# Substitutions in an antibody Fv modelled against a DUF2442 protein

The target was a DUF2442 domain-containing protein from Geobacteraceae.

Target sequence: MYWDVISATVTNHLEFSVTFADGLSGRVKLLPTHLHGVFAPLGDPDMFNRLQVSDGFVSWPGNIDLAPDAMYEAIRRDGEWLLD

Starting Fv, numbered sequentially along each chain: VH: QVQLVQSGAEVKKPGASVKVSCKASGYTSLHQRISWVRQAPGQGIEWMGWIFFLNGKANYAQKVQGRVTMTTDRSTSTAYMDLRSLRSDDTAVYYCARRLAYYPGLSDDEYYMEVWGQGTTVTVSS VL: DVVMTQSPLSLPVTLGQPASISCRSSQSLELGKGYTFLNWFQQRPGQSPRRLIYKVSNRDSGVPDRFSGSGSGTDFTLKISRVEAEDVGFYYCMQDLQSLDTFGGGTKVEIK

All structures and changes in binding described here were computed, and none was measured.

## The heavy-chain CDR3 and its neighbours

The first variant changed heavy-chain Tyr112, which lay against target Val38, to Arg. With this substitution in place, the binder was predicted to bind far better, and it became the current lead. The arginine also lay against Val38, so the contacts did not explain the gain.

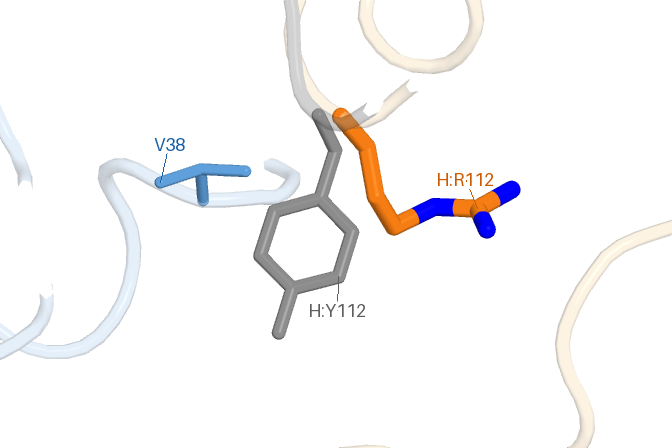
Heavy-chain Tyr112 to Arg beside target Val38, with the old side chain gray, the new one orange and target residues blue. Here and below, any dashes link polar atoms that lie close in one sampled model; the text follows the consensus of the predictions, so the two can differ.

Heavy-chain Arg33 to Lys was combined with heavy-chain Tyr102 to Asn. The arginine had formed a salt bridge with target Asp65, and the tyrosine had rested against target His34, Phe39 and Leu66. The pair was expected to make a much looser binder than the current lead. No reliable binding geometry emerged, leaving the cause uncertain.

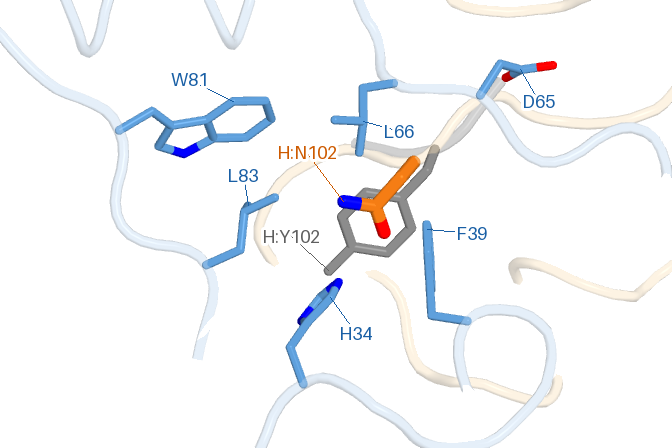
Heavy-chain Tyr102 to Asn near target His34, Phe39 and Leu66.

Next came heavy-chain Pro104 to Val, beside target Trp81, with light-chain Asp101 to Leu, at the edge of target Asn63. Predicted affinity fell sharply. The valine additionally reached target Leu83 and the leucine stayed peripheral, but heavy-chain Tyr102 lost target His34 and Phe39. Removing the rigid proline may have reshaped the loop, although neither substitution was isolated.

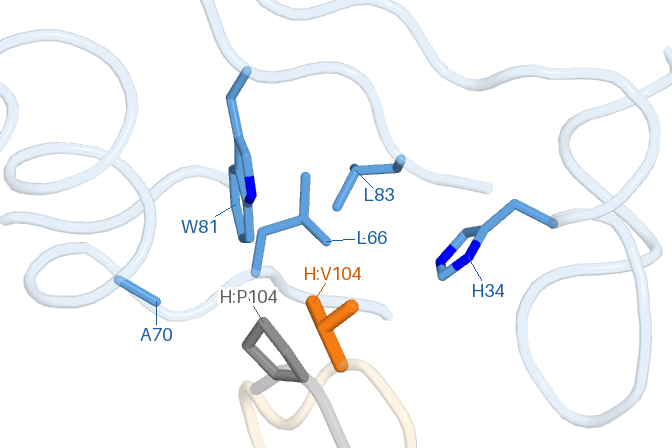
Heavy-chain Pro104 to Val near target Trp81 and Leu83.

Heavy-chain Tyr102, against target His34, Phe39 and Leu66, was then changed to Trp. The variant was predicted to bind far better and became the current lead. Tryptophan kept those contacts, and the backbone hydrogen bonds to target Asp65 and Ala67, while extending to target Trp81 and Leu83. Its larger ring probably filled this hydrophobic pocket more completely.

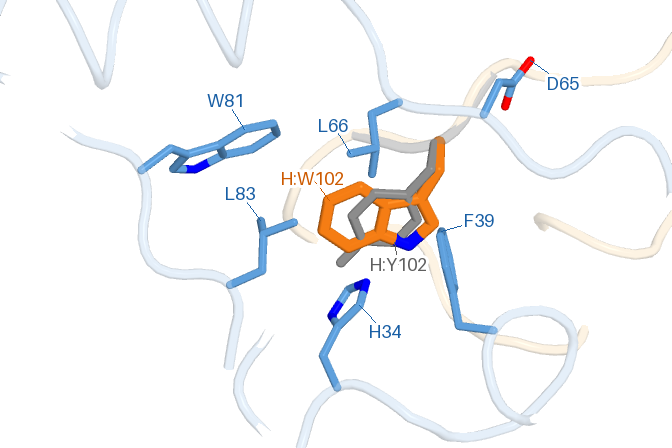
Heavy-chain Tyr102 to Trp among target His34, Phe39, Leu66, Trp81 and Leu83.

Heavy-chain Tyr111 to Asp replaced a residue that covered target Val38 and Phe39 and hydrogen-bonded to target Asn63 and Asp65. This greatly loosened the modelled binding. Aspartate only grazed the hydrophobic pair and made none of those bonds, and its charge was probably unwelcome near Asp65.

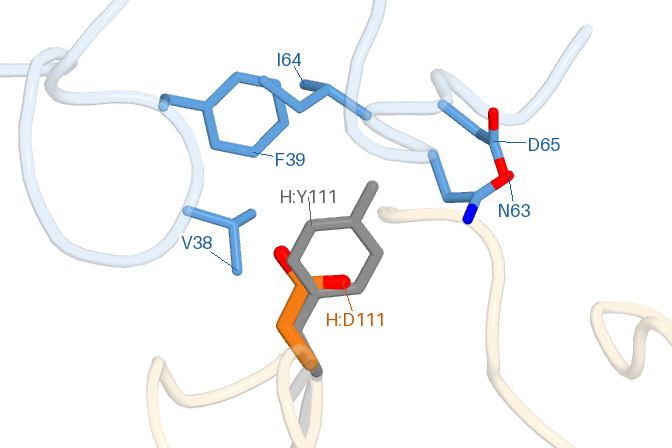
Heavy-chain Tyr111 to Asp near target Val38, Phe39, Asn63 and Asp65.

## Around the target's Asn63 and Asp65

Light-chain Asp101, now hydrogen-bonded to target Asn63, was changed to Glu. Predicted affinity stayed about the same, and the current lead was retained. Glutamate made the same bond, suggesting that either length of acidic side chain fitted.

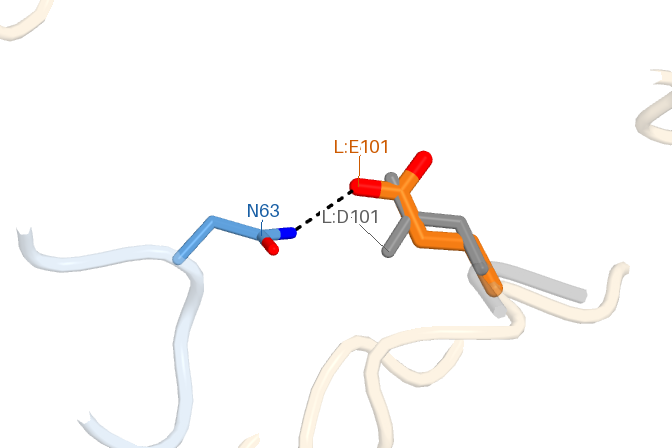
Light-chain Asp101 to Glu beside target Asn63.

Heavy-chain Arg99 to His altered a hydrogen-bond donor to the backbone of target Asn63. With histidine in place, the binder was expected to bind far worse. The bond disappeared, probably because the shorter side chain could scarcely reach Asn63.

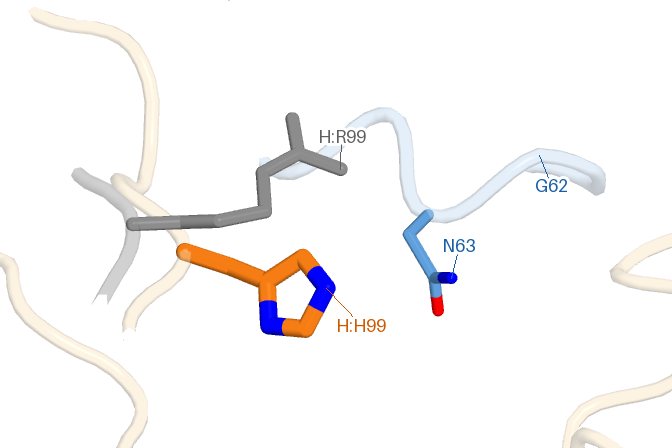
Heavy-chain Arg99 to His near target Gly62 and Asn63.

Heavy-chain Asn55 to Val was paired with heavy-chain Ala101 to Tyr. The asparagine had touched target Met1 and hydrogen-bonded to target Asp4 and the Asp55 backbone, while the alanine had met target Phe57. The predicted result was a much looser binder. Valine lost the hydrogen bonds, and tyrosine lay against target Asp65, Ala67 and Pro68 instead of Phe57. Lost polar contacts or added bulk could each have been responsible.

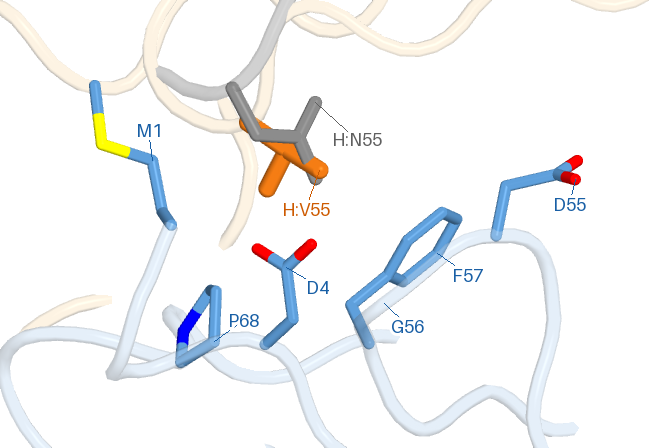
Heavy-chain Asn55 to Val near target Met1, Asp4 and Asp55.

Heavy-chain Arg33, hydrogen-bonded to target Asn63 in the current lead, was changed to Lys alone. Predicted affinity was essentially unchanged, and arginine stayed. Lysine touched target Phe57 and formed a salt bridge with target Asp65, apparently an even exchange. This implicated heavy-chain Tyr102 to Asn in the earlier paired variant, although the background had since changed.

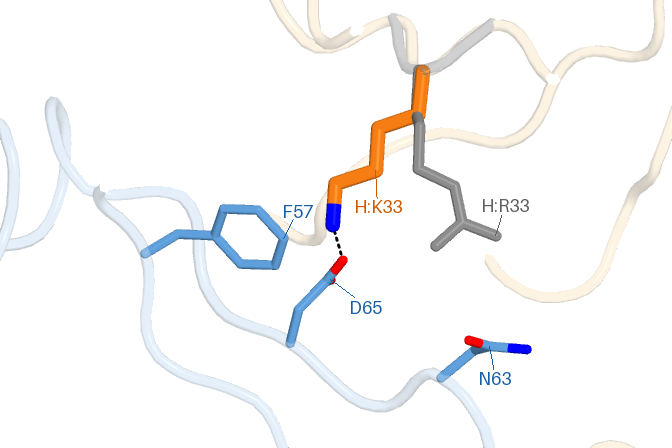
Heavy-chain Arg33 to Lys near target Phe57, Asn63 and Asp65.

## The heavy-chain CDR2 and the light-chain loops

Heavy-chain Leu54 to Ser accompanied light-chain Phe37 to Tyr. The leucine had nestled among target Trp3, Phe57, Pro68 and Asp69, and the phenylalanine against target Met47, Pro61 and Gly62. With both substitutions in place, the binder was predicted to bind worse. Serine made only glancing contact and tyrosine kept only Gly62, so lost hydrophobic packing at either site could have contributed.

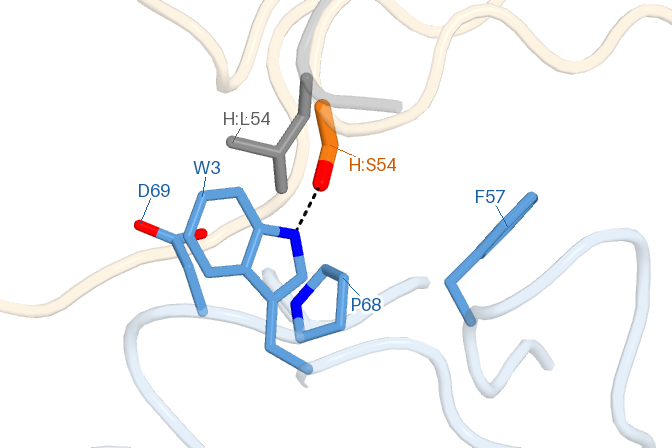
Heavy-chain Leu54 to Ser near target Trp3, Phe57, Pro68 and Asp69.

Heavy-chain Leu54, in that same patch, was next changed to Tyr alone. This made the computed binding far looser than in the current lead. Tyrosine retained only target Pro68, suggesting that a long, flat ring could not settle where the branched leucine had.

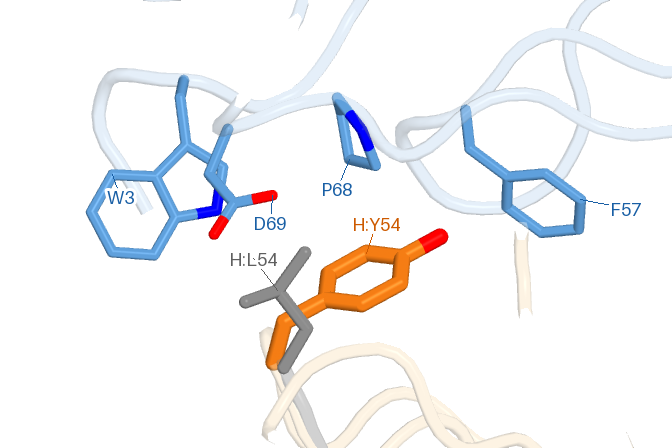
Heavy-chain Leu54 to Tyr near target Trp3, Phe57, Pro68 and Asp69.

Light-chain Asp96 to Ser concerned a residue whose backbone hydrogen-bonded to that of target Gly62. Predicted affinity hardly moved, and the substitution was not kept. Serine preserved the bond, as expected for a main-chain interaction.

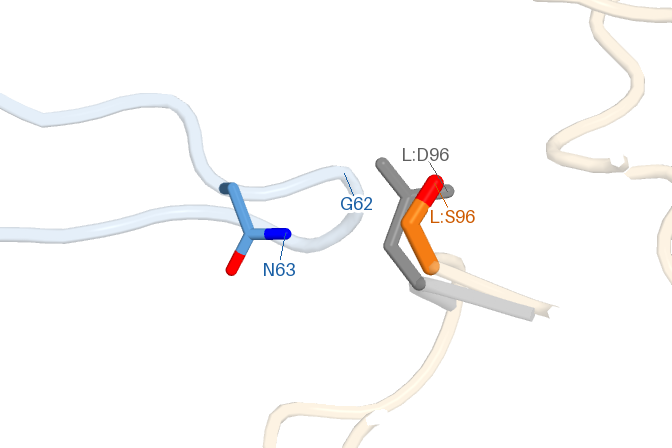
Light-chain Asp96 to Ser beside target Gly62 and Asn63.

Heavy-chain Phe52 to Arg and heavy-chain Lys57 to Arg were introduced together. The phenylalanine had touched target Phe57, while the lysine had formed a salt bridge with target Asp4 and touched target Asp55. The variant was predicted to bind better and became the current lead. Both arginines kept the earlier contacts, and Arg52 added salt bridges to target Asp55 and Asp65. Charge complementarity probably helped, though the two contributions could not be separated.

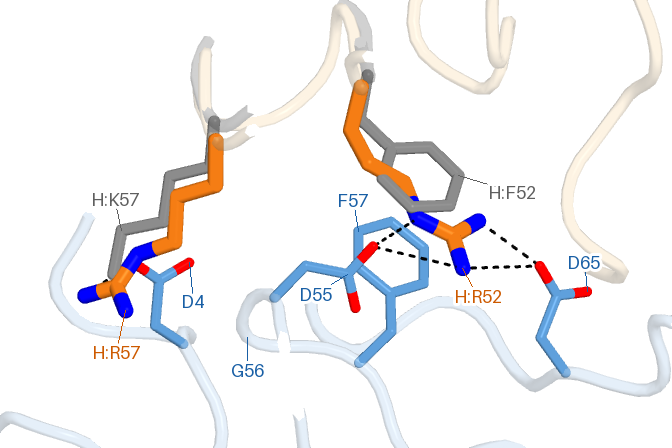
Heavy-chain Phe52 to Arg and Lys57 to Arg near target Asp4, Asp55, Phe57 and Asp65.

Heavy-chain Asn59, which now only brushed target Ser54 and Asp55, was changed to Tyr. This was expected to make the binder neither tighter nor looser, and asparagine stayed. Tyrosine found no lasting contact, consistent with a peripheral position.

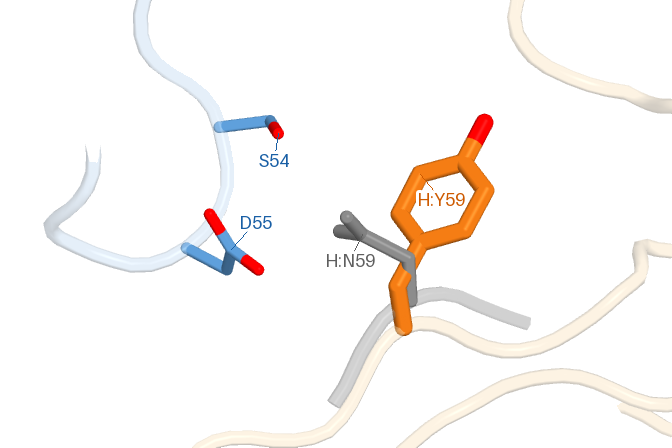
Heavy-chain Asn59 to Tyr near target Ser54 and Asp55.

Light-chain Asp101 to Glu was revisited in the current lead, where the aspartate only skirted target Asn63. Predicted affinity remained similar, and the substitution was not adopted. Glutamate hydrogen-bonded to Asn63, but that bond apparently added little.

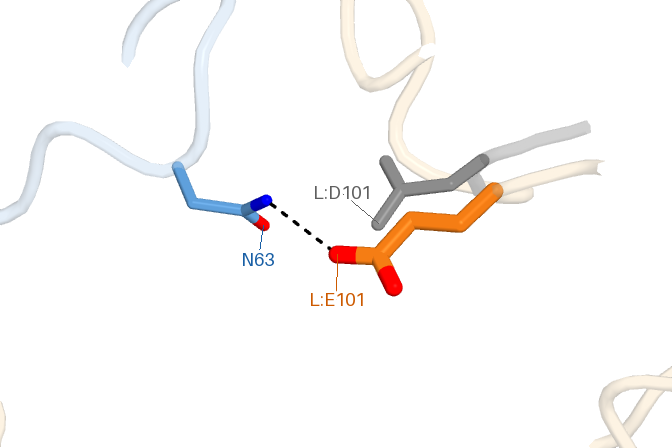
Light-chain Asp101 to Glu beside target Asn63.

## The target's acidic residues and aromatic pocket

Heavy-chain Arg52 to Phe was combined with heavy-chain Arg99 to Glu. Arg52 had bridged target Asp55 and Asp65, and Arg99 had bonded to the target Asn63 backbone. The variant was predicted to bind far worse. Phenylalanine touched only target Phe57, and glutamate made no stable contact. Together they removed positive charge and added negative charge facing an acidic surface, a probable cause.

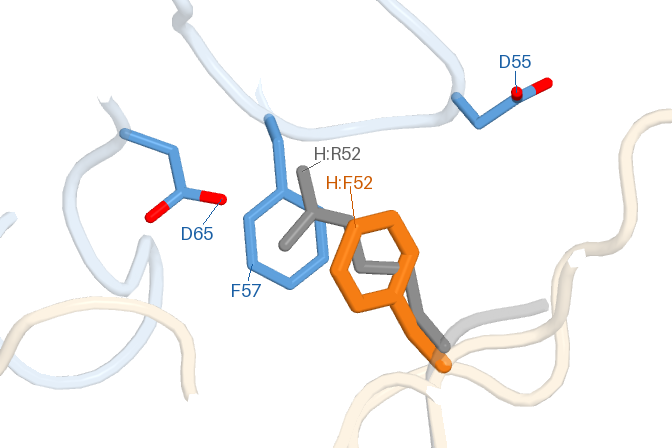
Heavy-chain Arg52 to Phe near target Asp55, Phe57 and Asp65.

Heavy-chain His31 to Ser, at a residue hydrogen-bonded to target Asp69, came with light-chain Asp101 to Pro, on the fringe of target Asn63. The pair left the modelled binding about as tight as before and was not kept. Serine lost Asp69 and merely grazed target Ala67, while proline made no persistent contact. Neither original side chain appeared essential.

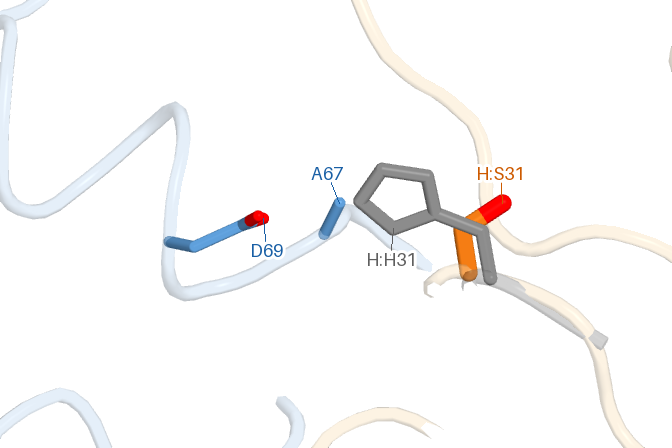
Heavy-chain His31 to Ser near target Ala67 and Asp69.

Heavy-chain Trp102 to Leu, in the pocket around target Phe39 and Leu66, was paired with heavy-chain Asp108 to Leu, at a residue hydrogen-bonded to target His36. Predicted affinity dropped steeply. Leu102 lost target His34, Trp81 and Leu83, while Leu108 left His36 and lay against target Gly37 and Val38. An underfilled pocket would agree with the earlier variants at position 102, but the lost hydrogen bond may also have mattered.

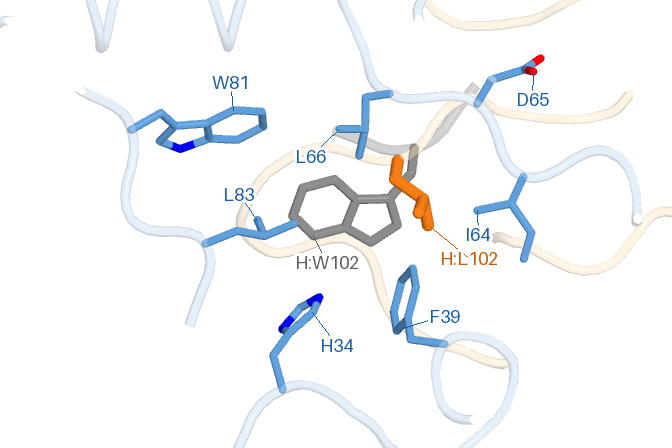
Heavy-chain Trp102 to Leu among target His34, Phe39, Leu66, Trp81 and Leu83.

## What the predictions favored

The best design carried heavy-chain Phe52 to Arg, Lys57 to Arg, Tyr102 to Trp and Tyr112 to Arg, and was predicted to bind far better than the starting Fv.

Final sequence: VH: QVQLVQSGAEVKKPGASVKVSCKASGYTSLHQRISWVRQAPGQGIEWMGWIRFLNGRANYAQKVQGRVTMTTDRSTSTAYMDLRSLRSDDTAVYYCARRLAWYPGLSDDEYRMEVWGQGTTVTVSS VL: DVVMTQSPLSLPVTLGQPASISCRSSQSLELGKGYTFLNWFQQRPGQSPRRLIYKVSNRDSGVPDRFSGSGSGTDFTLKISRVEAEDVGFYYCMQDLQSLDTFGGGTKVEIK

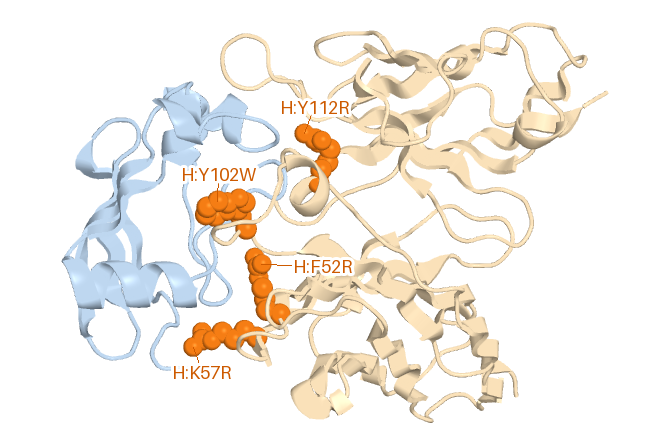
The final complex, with the target pale blue, the binder pale orange and side chains differing from the start as orange spheres.

In the heavy chain, the predictions favored a large aromatic at position 102, with tryptophan filling the pocket of target His34, Phe39, Leu66, Trp81 and Leu83. They favored Tyr111 over target Val38 and Phe39, Leu54 against target Trp3 and Pro68, and a long donor, Arg99, reaching the target Asn63 backbone. Arginines at 52 and 57, as a pair, suited target Asp4, Asp55 and Asp65. Arg112 was also strongly preferred to tyrosine, for reasons the contacts did not reveal.

Heavy-chain positions 31, 33 and 59 and light-chain positions 96 and 101 tolerated some change. The predictions argued against heavy-chain Asp111, His99 and Tyr54. Less certainly, because the evidence came from paired substitutions, they discouraged shrinking heavy-chain residue 102, making residue 99 acidic, or replacing heavy-chain Asn55, Pro104 or Asp108 with aliphatic side chains.